Side-chain replacements in a nanobody against an actinomycete S4 domain protein

A surface that mixes exposed hydrocarbon with charged groups poses a double problem: a binder must cover the nonpolar parts while leaving the charges either in water or suitably paired. The site on this RNA-binding S4 domain-containing protein from Actinomycetes was of that kind. Leucine, valine and phenylalanine side chains shared its helices, strands and loops with several glutamates.

Target sequence: MSADETLEVPIRDESIRLGQLLKLAGVVENGALAREVIEAGAVNVGGEVENRRGRQVAPGETVLFDGEEFGLPTVELTPVQE

Starting nanobody sequence: DVQLVESGGGLVQAGGSLRLSCAASGFTSRDLILFWGRQAPGKGREWVSFIFVADGSPAYASSVKGRFTISRDNAKNTLYLQMNNLKPEDTALYYCAKLYVLNNRVHVSWGQGTQVTVSS

A model of the two together, with the target as the first chain:
């Protein structure tokens, strides 16, 4: 699945927790909402639905917020090393 | 039940401008994405523009980038779409929607739409 929009998200460490990635990218306001979004199955990592907000994500891994079911584009979040 | 009501559509000459409004009963922190879509006669729905509620970051479909601007006024619970340099191919029913999370499920609320017709 190719993304319709890609957002580069600068990170300081070698990786970032999935829930924190969503917050830093501006997808969600807070960690509680990040958890709900992830548990709802709206986020894919490496082509598979990811249900763990603590999943470590590194540059080079594909994170997709999949809005296809709702008529929205698929949005890729791409961590990049600062 | 969330209500979304679009307004501002109409007939306009090619090259003209329109500003669409989408009034909502309320936007909350559970709202993730506010967006505009459109449906031309005999075609499927397509997204036009969206904005993330958390940080206000906008995105645009390639066909409208540089011509349309999405914005919102939180005090008025209103989402806007400023449409400039309109073309006949922009003719469509324009609708707003919001994507939100409730009880660990993703939901979408849709407006009923406002017609935009661009004459050549």
């Amino acid at each position: 699945m190719s993304a319709d929009e890609t957002l580069e998200v600068p990170i300081r460490d070698e990786s970032i927790r999935l829930g924190q990635l969503l917050k830093l990218a501006g997808v969600v306001e807070n960690g509680a909402l990040a958890r709900e979004v992830i548990e709802a199955g709206a986020v894919n990592v490496g082509g598979e639905v990811e249900n763990r907000r603590g999943r470590q994500v590194a540059p080079g891994e594909t994170v997709l917020f999949d809005g296809e079911e709702f008529g929205l584009p698929t949005v890729e979040l791409t961590p990049v090393q600062e | 039940d969330v209500q979304l009501v679009e307004s501002g559509g109409g007939l306009v000459q090619a090259g003209g401008s329109l500003r669409l409004s989408c009034a909502a009963s309320g936007f909350t922190s559970r709202d993730l994405i506010l967006f505009w879509g459109r449906q031309a006669p005999g075609k499927g729905r397509e997204w036009v523009s969206f904005i993330f509620v958390a940080d206000g970051s906008p995105a645009y479909a390639s066909s409208v980038k540089g011509r349309f601007t999405i914005s919102r006024d939180n005090a008025k619970n209103t989402l806007y779409l400023q449409m400039n340099n309109l073309k006949p191919e922009d003719t469509a029913l324009y609708y707003c929607a919001k994507l939100y999370v409730l009880n660990n499920r993703v939901h979408v609320s849709w407006g009923q739409g406002t017609q935009v017709t661009v004459s050549s």

All structures and effects on binding described here were computed, and none was measured. Residues are numbered sequentially along each chain, without an antibody numbering scheme. Each trial was made on the best design so far, called the template, and compared with it.

1. The first trial evaluated Phe35Val/Leu99Ile. In the starting nanobody, Phe35 of CDR1 rested on target Leu72, and Leu99 of CDR3 lay against target Phe65, Phe70 and Leu72. This binder was predicted to bind about as strongly as the template, which was kept. Val35 touched target Leu72 and Pro73, Ile99 retained only Leu72, and framework Trp47 gained a hydrogen bond to target Asp4. Gains and losses may have cancelled.

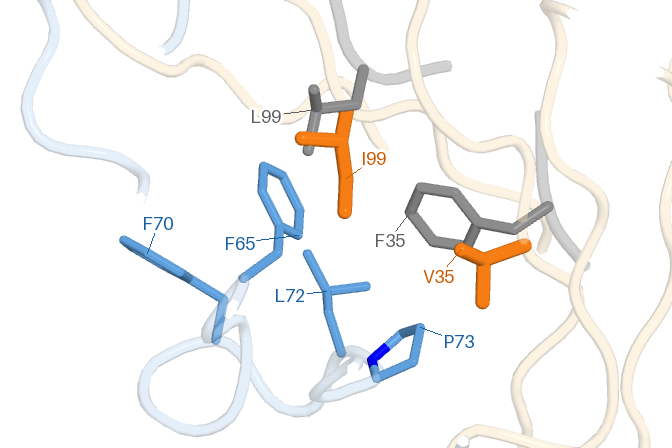
Phe35Val/Leu99Ile beside target Phe65, Phe70, Leu72 and Pro73, with old side chains in gray, new ones in orange and target residues in blue. Each close-up shows one of several predicted models, with close polar atoms joined by dashes; the text follows the consensus of the predictions, so the two can differ.

2. Leu99Trp/Val106Trp enlarged two CDR3 residues that both touched target Phe70, with Leu99 also meeting Phe65 and Leu72. The predicted result was much poorer binding. The variant could not be placed on the target with confidence. Two indole rings probably overcrowded the patch, although neither could be blamed individually.

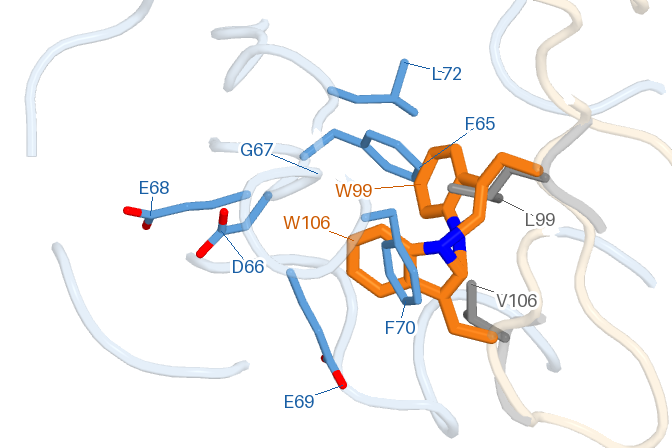
Leu99Trp/Val106Trp laid onto the template's pose, with target Phe65 through Phe70 and Leu72.

3. Leu99Asp put a carboxylate in place of the leucine that met target Phe65, Phe70 and Leu72. With this replacement, the nanobody ranked far below the template in predicted binding. No reliable bound arrangement emerged. Aspartate is costly to strip of water, and these nonpolar neighbours presumably offered it nothing in return.

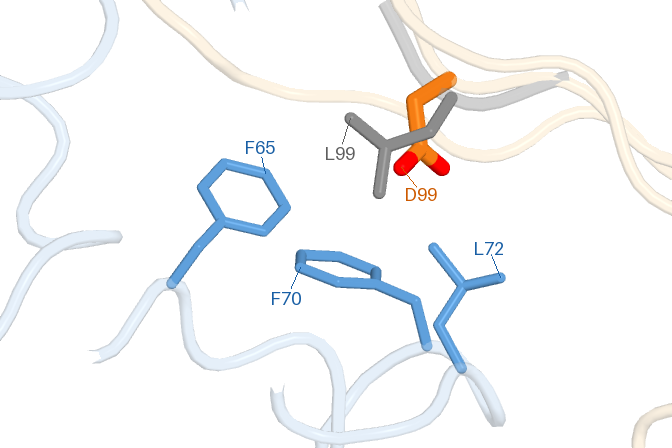
Leu99Asp laid onto the template's pose, with target Phe65, Phe70 and Leu72.

4. Ala59Glu was evaluated in CDR2, where the alanine methyl group lay against target Glu5. This binder was expected to bind far more weakly than the template. Its position on the target was uncertain, but a longer, acidic side chain would plausibly have both crowded and repelled Glu5.

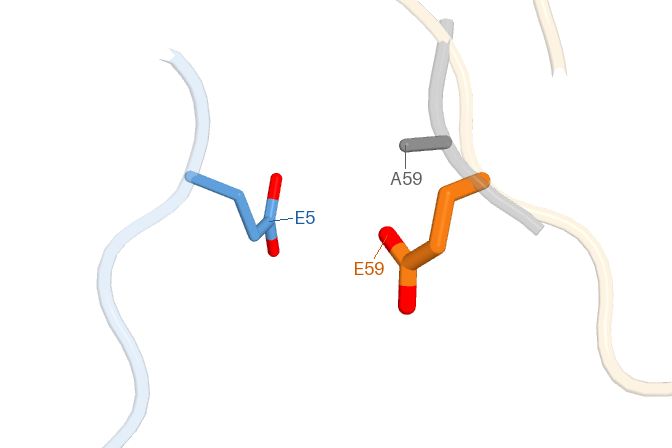
Ala59Glu beside target Glu5.

5. Val101Tyr altered a CDR3 residue seated on Leu33 and Glu36 of a target helix. The computed outcome was poorer binding. No dependable complex was obtained from which to read new contacts. The phenol ring may have needed more room than the helix face allowed.

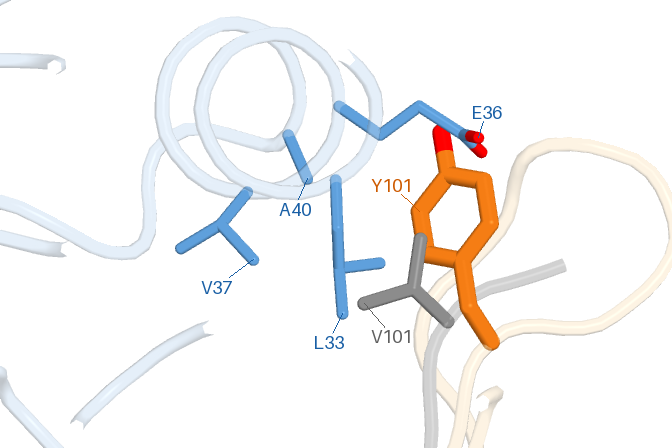
Val101Tyr laid onto the template's pose, with target Leu33, Glu36, Val37 and Ala40.

6. Asp55Ser changed the CDR2 aspartate that rested on target Gly26. With Asp55Ser, the nanobody ranked far above the template in predicted binding and became the new template. Ser55 still lay on Gly26. Elsewhere, binder Asn104 gained packing and a backbone hydrogen bond with target Glu36, while binder Leu32 drew away from target Leu33 and Val37. The likely benefit was the removal of an unpaired negative charge from beside the backbone of an acidic target.

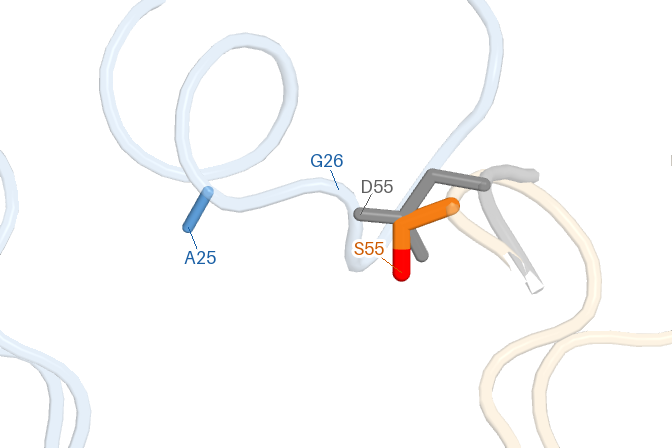
Asp55Ser beside target Ala25 and Gly26.

7. The next trial evaluated Phe52Tyr, adding a hydroxyl to a CDR2 ring that sat among target Leu7, Val27 and Val75. This binder was predicted to bind far more weakly than the template. Tyr52 kept Leu7 and Val27 but lost Val75, and binder Ile33, Phe50 and Ala59 parted from target Phe65, Val75 and Glu5, respectively. The nonpolar recess apparently could not accept the hydroxyl without disturbing the surrounding fit.

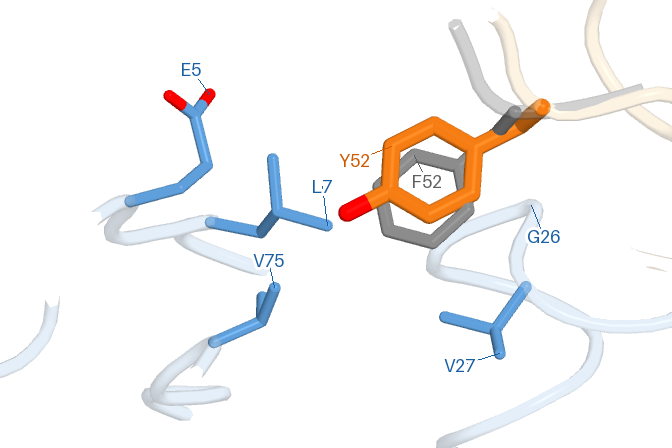
Phe52Tyr among target Glu5, Leu7, Gly26, Val27 and Val75.

8. Val101Leu lengthened by one carbon the side chain that now touched target Glu36 and Val37. The prediction was for poorer binding. Leu101 kept both neighbours, but binder Asn104 lost its packing and backbone hydrogen bond with target Glu36, along with a hydrogen bond to target Glu39. Together with the tyrosine result, this suggested that extra bulk at position 101 held CDR3 away from the helix.

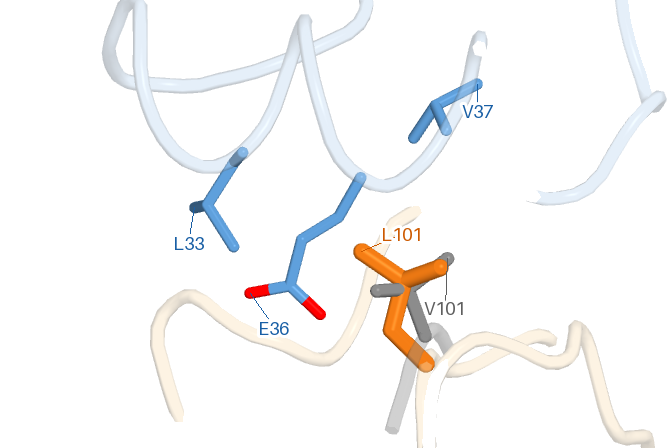
Val101Leu beside target Leu33, Glu36 and Val37.

9. Asn104Tyr replaced the CDR3 asparagine that made those contacts with target Glu36 and Glu39. With tyrosine there, the nanobody ranked above the template in modelled binding and took its place. Tyr104 preserved the backbone hydrogen bond to Glu36 and lay across target Arg35, Glu36 and Glu39. The broader packing may have outweighed the lost hydrogen bond to Glu39.

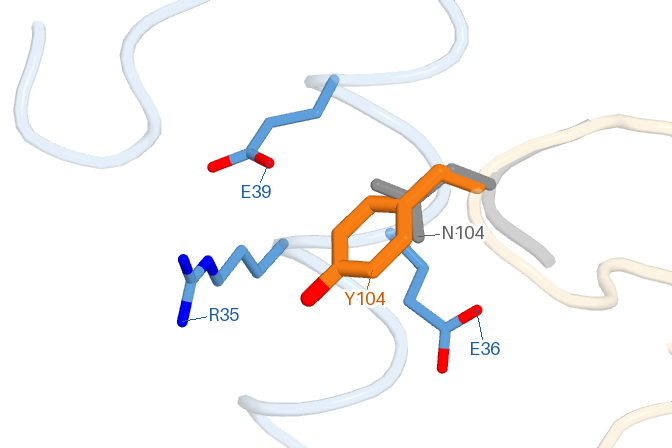
Asn104Tyr beside target Arg35, Glu36 and Glu39.

10. Ser55Gly/Tyr104Arg was evaluated at two separate patches, where the serine had touched target Gly26 and the tyrosine had covered target Arg35, Glu36 and Glu39. This binder was computed to bind more weakly than the template. Gly55 only grazed Gly26. Arg104 formed a salt bridge with Glu39, but came close to the like charge of Arg35 and lacked the backbone hydrogen bond to Glu36. Either replacement could have been responsible.

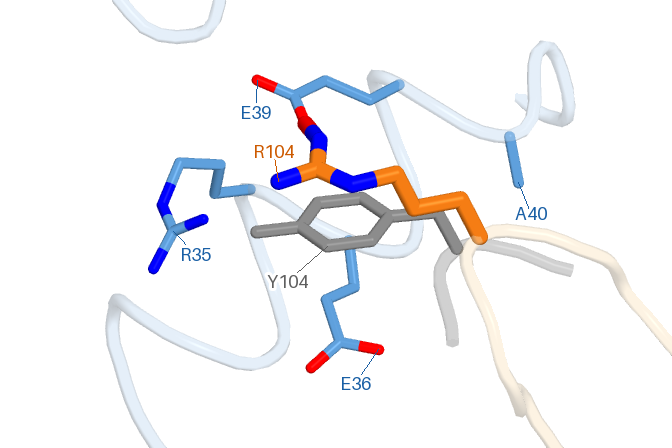
Tyr104Arg beside target Arg35, Glu36, Glu39 and Ala40.

11. Arg105Met removed the charge from a CDR3 residue that scarcely reached target Ala40. Predicted binding was essentially unaffected, and the template stayed. Methionine made the same marginal contact, so this side chain probably contributed little to recognition.

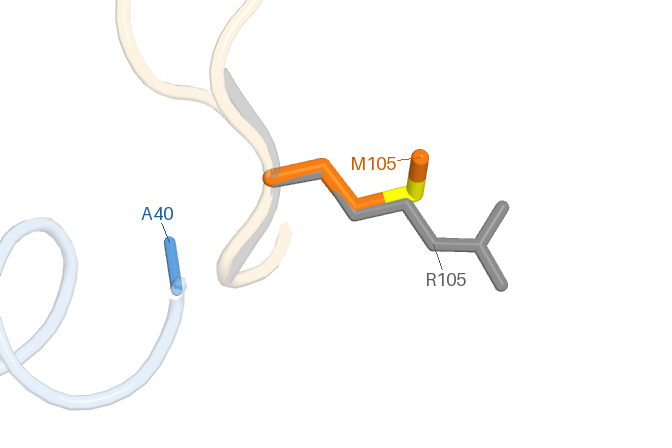
Arg105Met near target Ala40.

12. Ile33Trp/Tyr104Ser enlarged a CDR1 residue lying on target Phe65 and Leu72, and removed the ring that covered target Arg35, Glu36 and Glu39. With this pair, the nanobody ranked below the template in expected binding. Trp33 extended its reach to target Pro73 and Val75, while Ser104 kept the backbone hydrogen bond to Glu36 and added a hydrogen bond to Glu39. However, binder Ser29 and Arg30 lost their packing against target Glu29 and Leu33, respectively. The indole may have displaced CDR1, though its effect was not isolated.

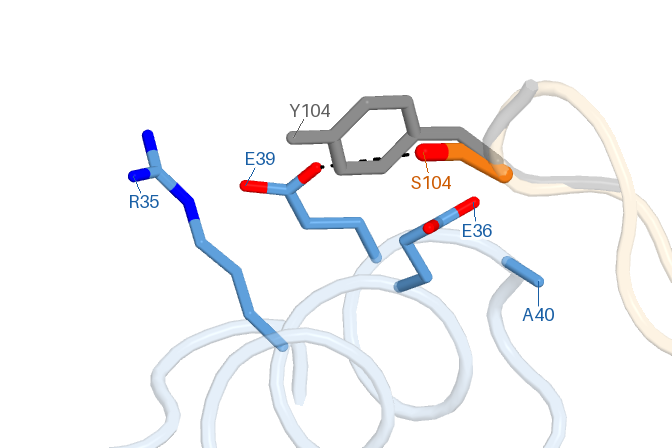
Tyr104Ser beside target Arg35, Glu36, Glu39 and Ala40.

13. This trial evaluated Ala54Ser/Tyr104Ser, pairing the same change at the helix with one in CDR2, where alanine touched target Gly26, Val28 and Glu29. This binder was predicted to bind about as strongly as the template, and was not carried forward. Ser54 kept those neighbours and formed a hydrogen bond to the Val28 backbone, while Ser104 again bonded to target Glu36 and Glu39. The new hydrogen bonds may only have repaid the cost of displacing water and giving up the ring's packing.

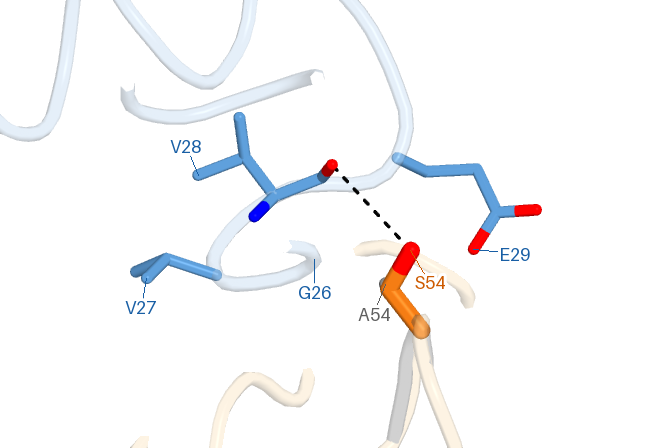
Ala54Ser beside target Gly26, Val27, Val28 and Glu29.

14. Arg30His replaced a CDR1 arginine that lay on target Leu33 and formed a salt bridge with target Glu36. The modelled result was poorer binding. His30 hardly reached either residue, and binder Ser29 and Ala54 lost contact with target Glu29 and Gly26, respectively, although binder Leu32 gained nonpolar contacts. Histidine, shorter and mostly uncharged at neutral pH, was presumably unable to stand in for the ion pair.

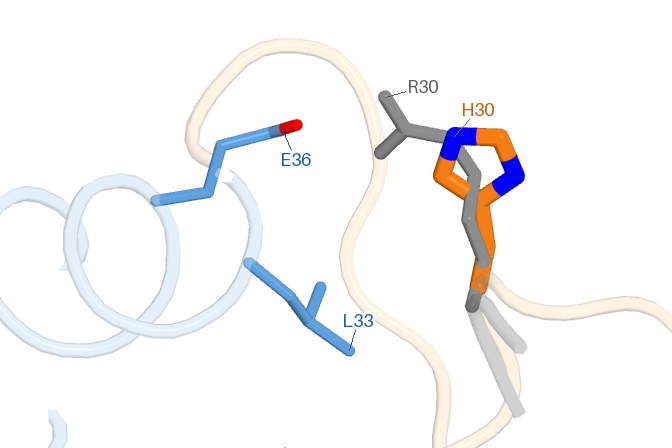
Arg30His beside target Leu33 and Glu36.

15. Phe52Val put a small branched side chain in place of the ring among target Leu7, Val27 and Val75. With Phe52Val, the nanobody ranked far below the template in computed binding. Val52 merely brushed target Gly26 and Val27. Read alongside Phe52Tyr, the result implied that this recess needed a side chain both large and wholly nonpolar.

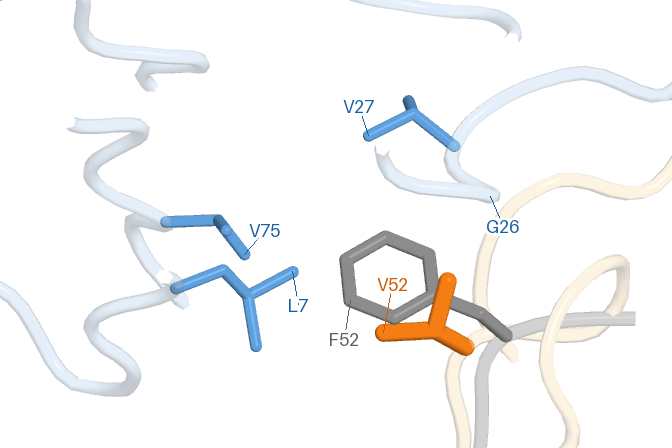
Phe52Val among target Leu7, Gly26, Val27 and Val75.

16. Leu32Trp was evaluated in CDR1, where leucine made only glancing contact with target Val27, Val28 and Val37. This binder was expected to bind more weakly than the template. Trp32 pressed against target Val27, Val37, Ala42 and Phe65 and formed a hydrogen bond to the Val27 backbone. Meanwhile, binder Ser29, Arg30 and Ala54 lost their packing against target Glu29, Leu33 and Gly26, respectively. Accommodating the ring seemed to cost its neighbours more than the new contacts returned.

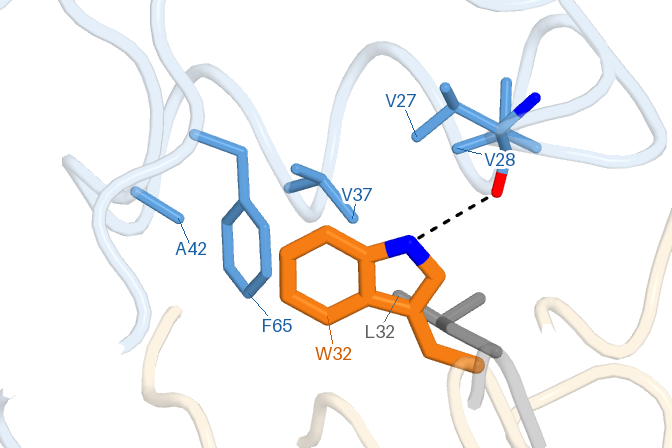
Leu32Trp among target Val27, Val28, Val37, Ala42 and Phe65.

17. Tyr104Ser/Val106Leu changed the tyrosine on target Arg35, Glu36 and Glu39 together with the valine on target Phe70. The prediction was for improved binding, and this variant became the template. Ser104 made its backbone hydrogen bond to Glu36 and a hydrogen bond to Glu39, Leu106 remained on Phe70, and binder Leu99 regained contact with target Phe65. Since Ser104 had brought no gain in its other pairings, a better fit of leucine at Phe70 was a plausible explanation, but neither replacement was tested alone.

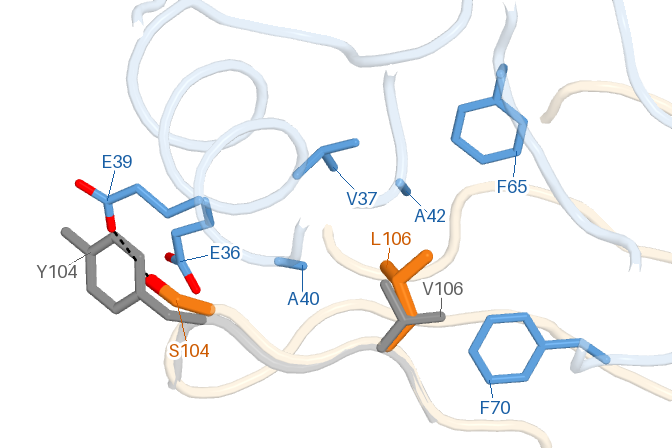
Tyr104Ser/Val106Leu with target Glu36, Val37, Glu39, Ala40, Ala42, Phe65 and Phe70.

This last template was the best design overall. It differed from the starting nanobody by Asp55Ser/Asn104Ser/Val106Leu, ranked far above it in predicted binding, and had a confidently modelled interface.

Final nanobody sequence: DVQLVESGGGLVQAGGSLRLSCAASGFTSRDLILFWGRQAPGKGREWVSFIFVASGSPAYASSVKGRFTISRDNAKNTLYLQMNNLKPEDTALYYCAKLYVLNSRLHVSWGQGTQVTVSS

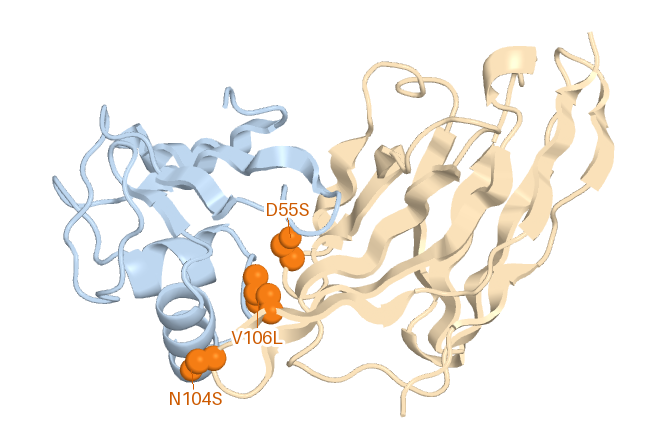
The whole final complex, with the target in pale blue, the binder in pale orange and the side chains that differ from the start as orange spheres.

The predictions favored a binder with closely sized nonpolar side chains over the target's hydrophobic surface. Binder Phe52 filled the recess formed by target Leu7, Val27 and Val75, while aliphatic residues at binder positions 99 and 106, both leucine in the best design, met the patch around target Phe70. Binder Ile33, Phe35, Trp47 and Phe50 continued this cover across target Phe65, Leu72 and Pro73.

Along the target helix, the preferred binder residues were Arg30 to pair with target Glu36, a compact Val101, and a tyrosine or serine at 104 that kept the backbone hydrogen bond to Glu36. Small neutral residues, binder Ser55 and Ala59, suited target Gly26 and Glu5. The predictions argued against carboxylates at binder positions 55, 59 and 99, a hydroxylated ring or small side chain at 52, and added bulk at 32 or 101. Every variant that introduced tryptophan ranked lower, even where the ring itself gained contacts.